User: The target is an archaeal Roadblock/LAMTOR2 domain-containing protein: MIEKPLEELSWIEGVREIYVVSQEGFVLFKRGESGEDVAQTLVGYLNNIGLKETELGDLEFGIFDGEKMSSIVVLGKRISLVVFLESEFSLAFTIKKAKEAVQKIESLI

The starting binder is this nanobody: QVQLVESGGGSVQAGGSLRLSCAASGTTSDFYALGWFRQAPGKEREGVAALLTILDETYYADSVKGRFTVSLDNAKNTVYLQMNSLKPEDTALYYCAAVRKGGIFFLGLGGYNYWGQGTQVTVSA

Modelled complex:
């Protein structure tokens, strides 16, 4: 079940909300109340910029900075993971863990 | 505001080496990524190499893998492109580019919003 990788992400200090979004744009799972529309919009944005494969590798993730929160979007083959992280906390650690979580989720579905 | 200044371009015979430098006016801890791009006459600009400073990861175009190496000197706020085994096809204007924190970044082509003026590399047969 995908709850365990998501629960582990939720333990990261500063993580406030988590969304799993399908290729079609549906929220398959969420941990949070306010970020669903933003999560769907960010996944749609990355999918629509037309960068599926580049000379430097596939598009894997994006960072969208706000004043108090950063939005991290990690693209998988069948799902994307969106994590909202408070700005004073580590983006690098959270991105690494989010990438690992996407891999685990995709192995289960 | 970030300023990027490339240096180290020049003319070399095939098989030779050059090292490009890109000095940044800010600290490199202010960036998500630093990259090298190139544009040959009559062609579109293309990515050559990138250093994702946020993750300490490097990426290369297939055409340069094994020949080019990107590296960073944090103390000098300078990113380097070591170019070995150069080929005539590597002839191009080489640009340094950066993605500063506080914006939008995505791996590959997006979010590079600071660009240098370029340094010419010419490789003769």
């Amino acid at each position: 079940m995908i709850e365990k990788p998501l629960e582990e992400l939720s333990w990261i200090e500063g993580v406030r909300e988590i969304y799993v979004v399908s290729q079609e744009g549906f929220v398959l799972f969420k941990r949070g109340e306010s970020g669903e529309d933003v999560a769907q919009t960010l996944v749609g944005y990355l999918n629509n910029i037309g960068l599926k494969e580049t000379e430097l590798g596939d598009l894997e993730f994006g960072i969208f900075d706000g004043e108090k929160m950063s939005s991290i979007v990690v693209l998988g083959k069948r799902i994307s993971l969106v994590v909202f992280l408070e700005s004073e906390f580590s983006l690098a650690f959270t991105i690494k863990k989010a990438k690992e979580a996407v891999q685990k989720i995709e192995s289960l579905i | 505001q970030v300023q990027l200044v490339e240096s180290g371009g020049g003319s070399v015979q095939a098989g030779g080496s050059l090292r490009l430098s890109c000095a940044a006016s800010g600290t490199t801890s202010d960036f998500y990524a630093l990259g090298w791009f190139r544009q040959a006459p009559g062609k579109e600009r293309e990515g050559v190499a990138a250093l994702l400073t946020i993750l300490d990861e490097t990426y290369y175009a297939d055409s340069v893998k094994g020949r080019f190496t990107v590296s960073l000197d944090n103390a000098k706020n300078t990113v380097y492109l070591q170019m070995n085994s150069l080929k005539p096809e590597d002839t191009a204007l080489y640009y340094c580019a950066a993605v500063r924190k506080g914006g939008i970044f995505f791996l590959g082509l997006g979010g590079y919003n600071y660009w240098g003026q370029g340094t010419q590399v010419t490789v003769s047969a």

How does it sit?

Advisor: All structures and outcomes here come from a prediction model, so real binding may differ. Numbering is sequential along each chain, not an antibody scheme. The binder's CDR3 pairs backbone to backbone with the target's F61–D65 strand and sets F106 against the target's helix at Y45, L46 and I49. CDR2 reaches the target's L91–K99 helix, and Y32 in CDR1 meets the target's D65.

User: Taking that as the parent, what does L52V/F105L do to the binder?

Advisor: Both original residues touch the target's F61, and F105 also contacts I63. Predicted affinity is about unchanged, so the parent stays. V52 only grazes F61, while L105 keeps both contacts and the backbone bond to I63, suggesting that a ring is dispensable here.

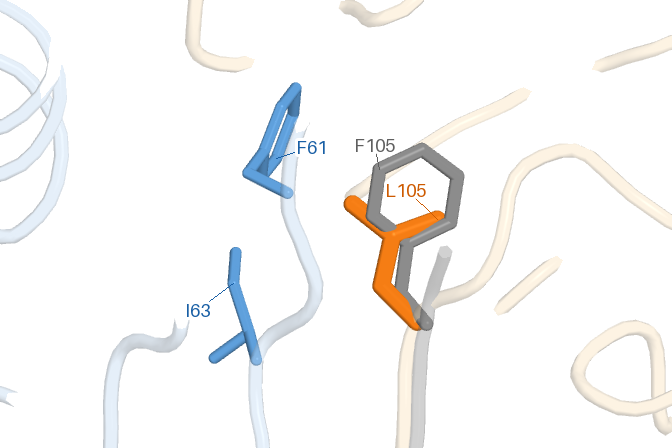
F105L beside the target's F61 and I63, with the old side chain gray, the new one orange and target residues blue. In every panel, a dashed line is a polar contact in that particular model; the discussion ignores those that don't recur across predictions.

User: What about I54Y/L55S/F106Y?

Advisor: I54 rests on the target's L91, L55 on F61, A92 and I95, and F106 on the patch around L46. The design ranks far lower and is dropped. The model cannot place it reliably. Each edit brings a hydroxyl to a hydrophobic surface, a plausible cost, but none is isolated.

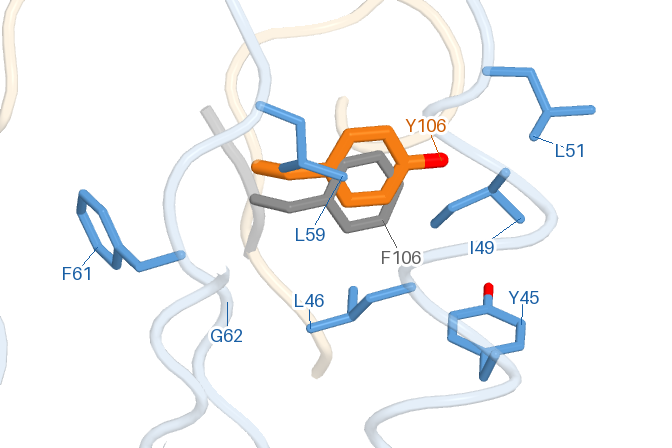
F106Y with the target's Y45, L46, I49, L51 and L59.

User: And Y32R/L107S?

Advisor: Y32 lies on the target's I63, D65 and L91, and L107 bonds to F61 through its backbone. Predicted affinity increases, making this the parent. R32 forms salt bridges with the target's D65 and E88. S107 keeps the strand pairing and adds hydrogen bonds to the backbone of D58, E60 and F61. Either edit could explain the gain.

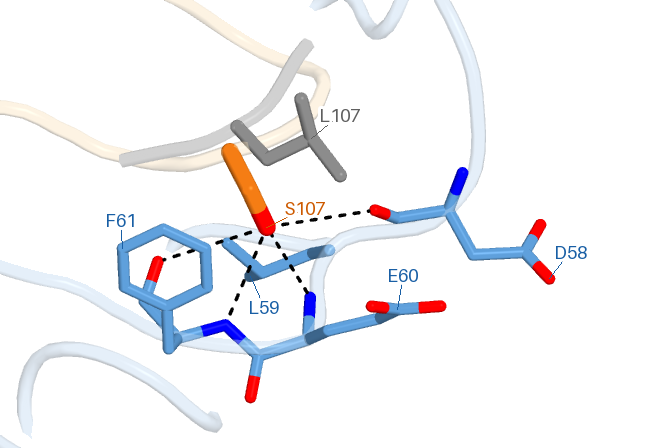
L107S beside the target's D58 to F61.

User: How does L55F/E57Q/F105L fare?

Advisor: L55 sits among the target's F61, A92, I95 and K96, E57 pairs with K99, and F105 covers F61 and I63. The predicted effect is negative, so the parent stands. F55 loses K96, neutral Q57 loses the salt bridge, and L105 retains only its backbone bond. Any of these losses may contribute.

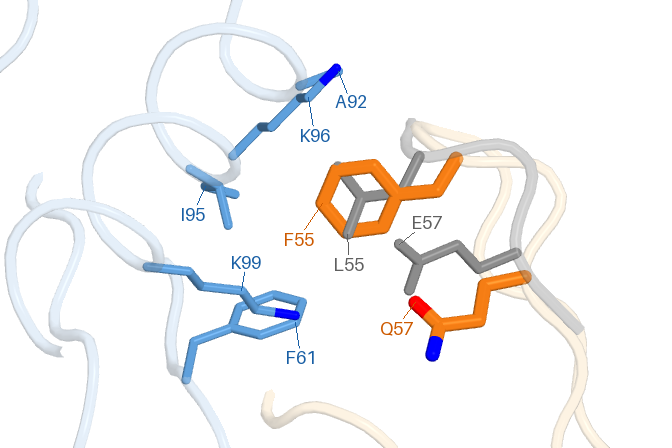
L55F and E57Q near the target's F61, I95, K96 and K99.

User: What happens with G102S/S107R?

Advisor: G102 bonds through its backbone to the target's D65, and S107 to the backbone around E60. This design ranks lower and is set aside. S102 keeps its bond. R107 gains a salt bridge to the target's E60 and a bond to L56, but gives up the F61 pairing, probably a poor exchange.

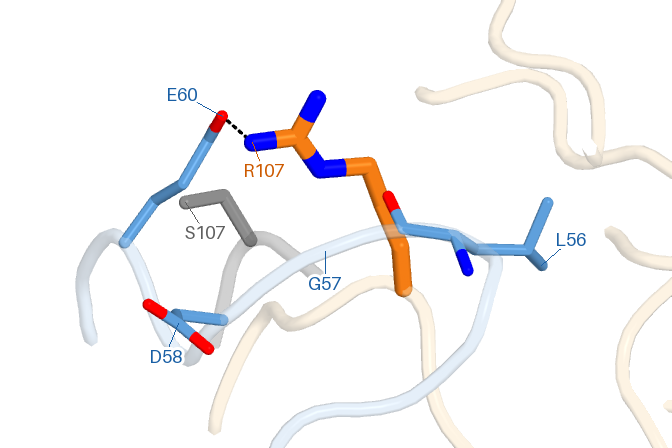
S107R near the target's L56 to D58 and E60, with the old binder laid onto the new pose.

User: And D30N/S107F?

Advisor: D30 has no lasting contact, while S107 bonds to the target's D58, E60 and F61. Predicted affinity is lower, leaving the parent in place. N30 also makes no contact. F107 lies against that loop and keeps the F61 pairing, but lacks serine's hydroxyl bonds, the likelier cause.

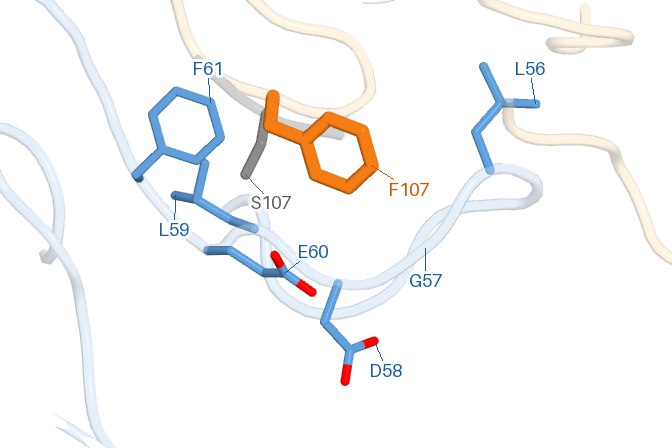
S107F against the target's L56 to F61.

User: What does F106E/L109N do?

Advisor: F106 touches the target's Y45, L46, I49 and F64, and L109 touches I49, T54 and L59. The predicted effect is strongly negative, and the edits are discarded. No dependable pose emerges. Burying a charge at 106 would be costly, though N109 may share the blame.

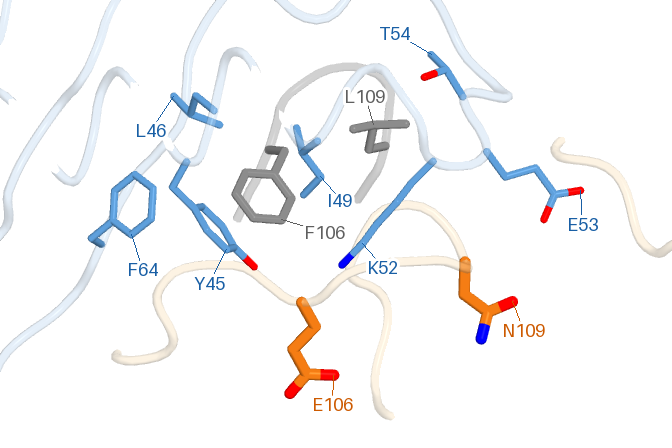
F106E and L109N near the target's Y45, L46, I49 and T54, with the variant laid onto the parent's pose.

User: What about F106I alone?

Advisor: The ring sits on that same target patch of Y45, L46, I49 and F64. The design ranks higher and becomes the parent. I106 keeps the helix contacts without F64, while the binder's A50 and Y59 gain contacts with the target's L56 and G57. A compact hydrophobe may let the nanobody seat better.

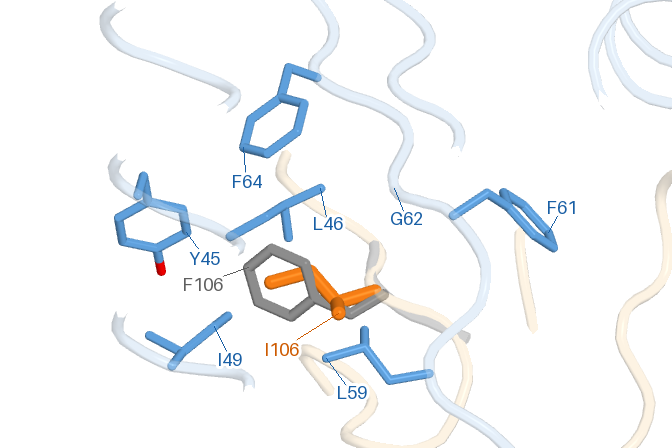
F106I among the target's Y45, L46, I49 and F64.

User: Then I106F/S107G?

Advisor: I106 rests on the target's helix, and S107 bonds to the loop before F61. Predicted affinity decreases, so the parent remains. F106 regains F64, but the new contacts with the target's L56 and G57 disappear, and G107 keeps only the strand pairing. Both restoring the ring and losing the hydroxyl could matter.

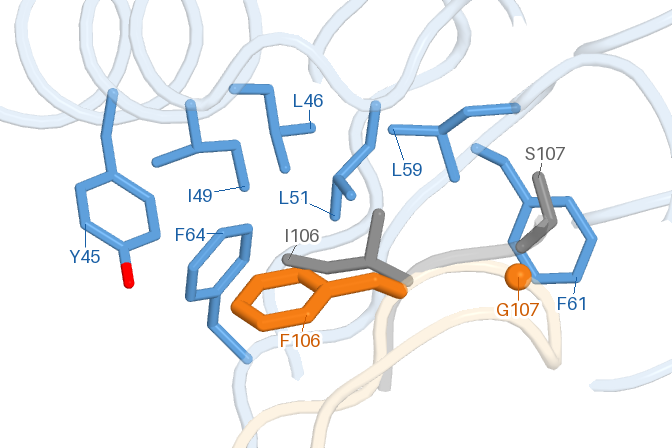
I106F and S107G with the target's Y45, L46, I49, F61 and F64.

User: How about L55V/F105W/G108A?

Advisor: L55 touches the target's F61, A92 and I95, F105 covers F61 and I63, and G108 pairs with the backbone of E55. Predicted affinity is much lower, and the parent is kept. Shorter V55 reaches only I95, W105 keeps the old contacts, and A108 trades its backbone bond for contact with L56. Thinner packing and a disturbed loop are both plausible causes.

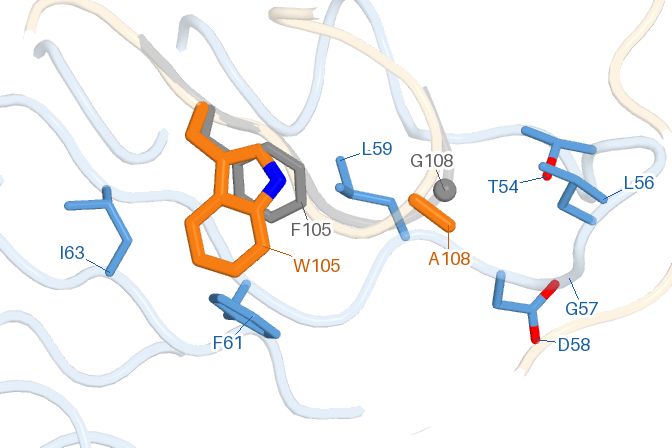
F105W and G108A near the target's L56, F61 and I63.

User: What comes of R32Y/Y59V?

Advisor: R32 pairs with the target's D65 and E88, and the binder's Y59 lies on L56 and G57. The predicted effect is positive, and both edits carry forward. Y32 again covers I63 and L91 while bonding to D65, and the binder's G103 regains a bond to D65. V59 keeps the old contacts. Tyrosine may suit this partly hydrophobic spot better than arginine, although V59 could contribute.

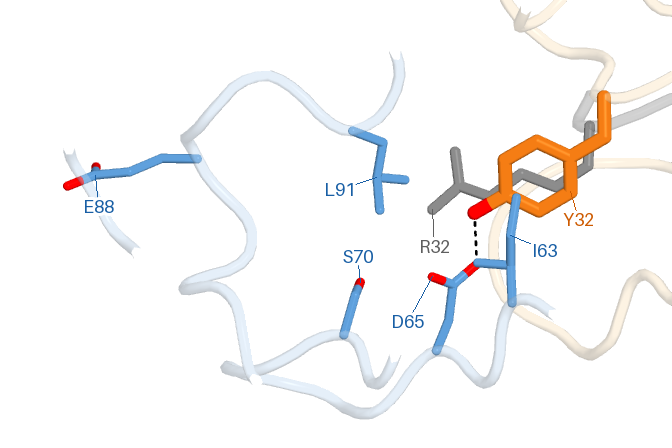
R32Y with the target's I63, D65, E88 and L91.

User: And Y32H?

Advisor: Y32 spans the target's I63, D65 and L91. The design ranks lower, so tyrosine stays. H32 still touches I63 and bonds to D65, but misses L91, and the binder's G103 loses a bond to D65. The larger ring seems to fill this site better.

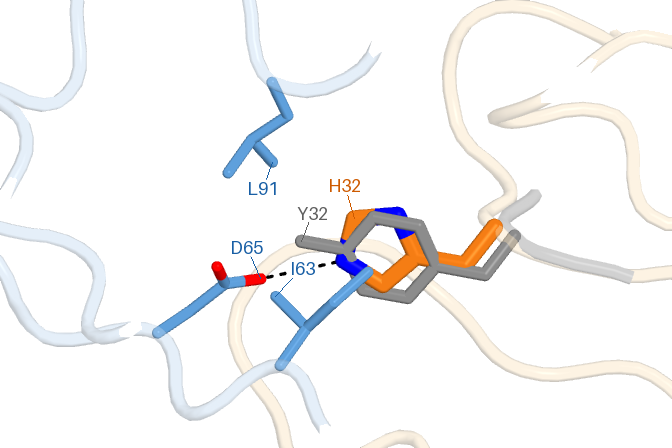
Y32H beside the target's I63, D65 and L91.

User: What does S107H do?

Advisor: Serine bonds to the target's backbone at D58, E60 and F61. Predicted affinity decreases sharply, and serine is retained. H107 presses on E60 and F61 and keeps the strand pairing, but loses the other bonds. This lone edit supports the idea that the site wants a small hydroxyl group.

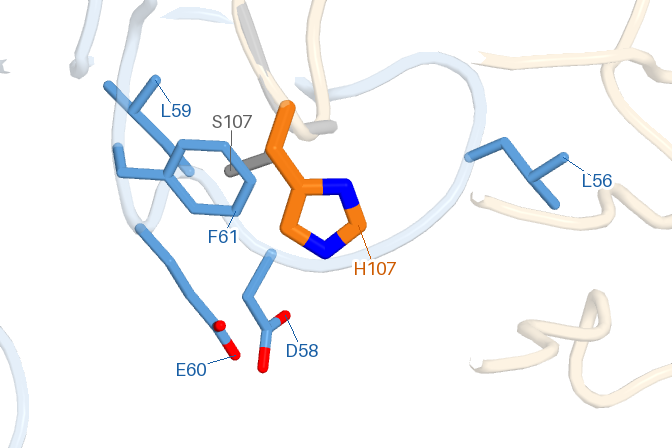
S107H beside the target's D58 to F61.

User: What about I104M?

Advisor: I104 leans on the target's F64. The design ranks about level with the parent, which stays. M104 makes the same contact, so the extra length apparently adds little.

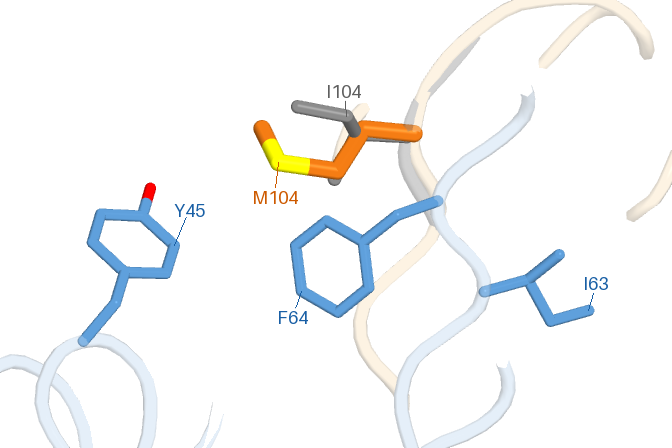
I104M near the target's Y45, I63 and F64.

User: And I104M/N113S?

Advisor: I104 touches the target's F64, and N113 has no stable contact. Predicted affinity hardly moves, so neither edit is kept. M104 now reaches the target's Y45 too, evidently to little effect, and S113 stays out of the interface.

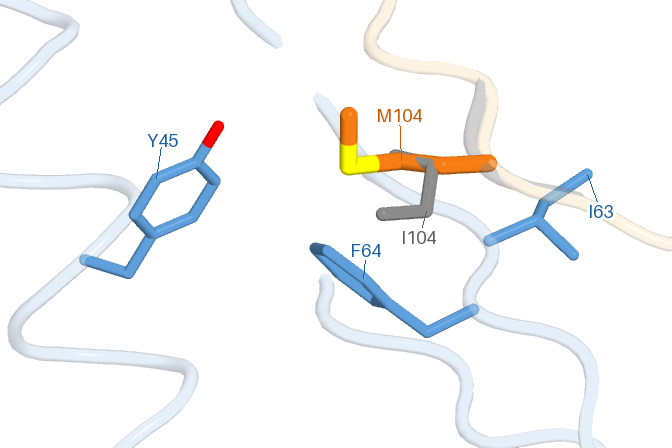
I104M with the target's Y45, I63 and F64.

User: How does I104T fare?

Advisor: Again the starting contact is the target's F64. The predicted effect is neutral, and the parent is unchanged. Smaller, more polar T104 still touches F64, suggesting a tolerant position.

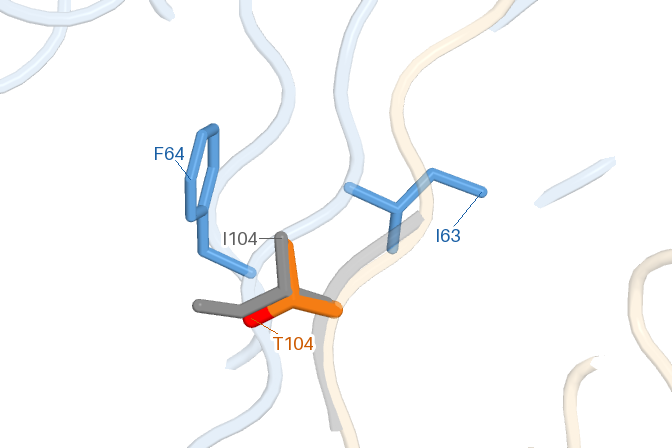
I104T beside the target's I63 and F64.

User: What happens with Y32N/L55Y/F105W?

Advisor: Y32 covers the target's I63, D65 and L91, L55 meets F61, I95 and K96, and F105 lies on F61. The design ranks much lower and is dropped. Its placement is too uncertain to read contacts. Lost coverage at 32 or crowding by larger rings near the target's F61 might be responsible.

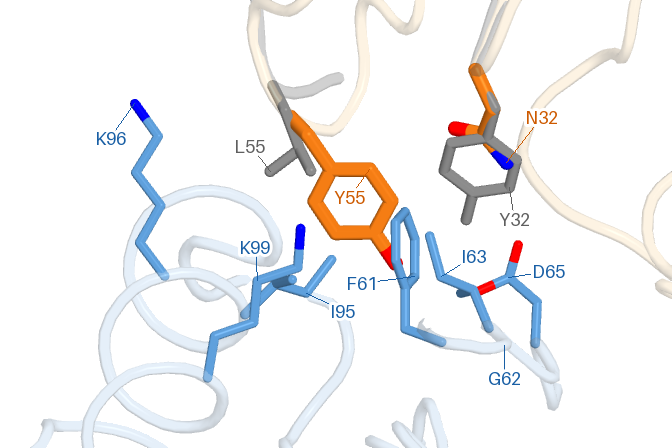
L55Y and Y32N near the target's F61, I63, D65 and I95, with the variant laid onto the parent's pose.

User: And I104M/L109S/G111A?

Advisor: I104 touches the target's F64, L109 touches I49, T54 and L59, and G111 has no steady contact. Predicted affinity is higher, so this becomes the parent. M104 reaches Y45 and F64, while neither S109 nor A111 holds a contact. The binder's F37 gains the target's E55, and F105 regains I63. Since I104M alone changes little, the other edits probably matter, perhaps through loop shape, but the contacts do not explain the gain.

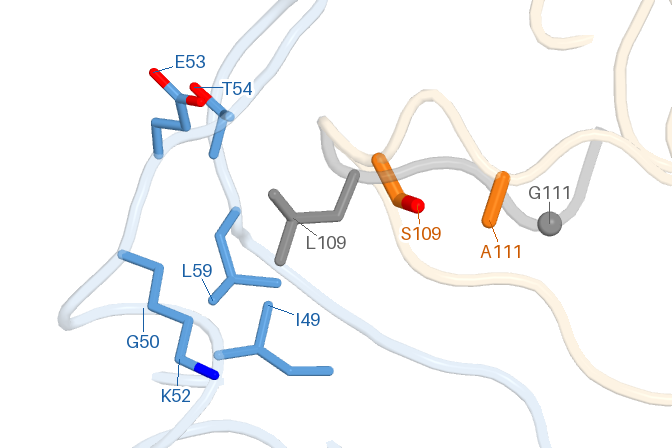
L109S and G111A near the target's I49, T54 and L59.

User: Which design is best overall?

Advisor: That one, which carries Y59V/I104M/F106I/L107S/L109S/G111A and ranks far higher than the start, with a confidently predicted interface: QVQLVESGGGSVQAGGSLRLSCAASGTTSDFYALGWFRQAPGKEREGVAALLTILDETVYADSVKGRFTVSLDNAKNTVYLQMNSLKPEDTALYYCAAVRKGGMFISGSGAYNYWGQGTQVTVSA

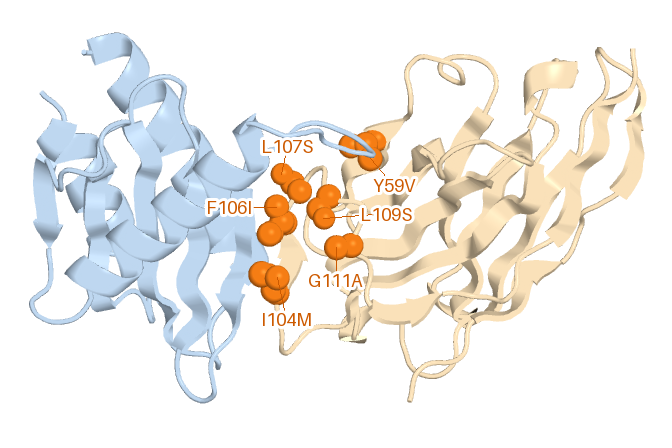
The final complex, with the target pale blue, the binder pale orange and side chains that differ from the start as orange spheres.

User: So what does this target want from a binder?

Advisor: The predictions favor a CDR3 that pairs with the target's strand, through binder positions 103, 105 and 107 to D65, I63 and F61. The clearest side-chain preferences are serine at 107 for the target's backbone at D58, E60 and F61, isoleucine over phenylalanine at 106 for the Y45/L46/I49 patch, and tyrosine over histidine at 32 for I63, D65 and L91.

The best design also keeps L55 and F105 around the target's F61, and G108 bonded to the backbone of E55 and L56, though no edit isolates these. Position 104 accepts isoleucine, methionine or threonine, and 109 need not be hydrophobic.

The predictions argue against bulk at 107. Less certainly, because the edits come in combinations, they disfavor polar or charged groups at 106, tryptophan at 105 and replacing leucine at 55.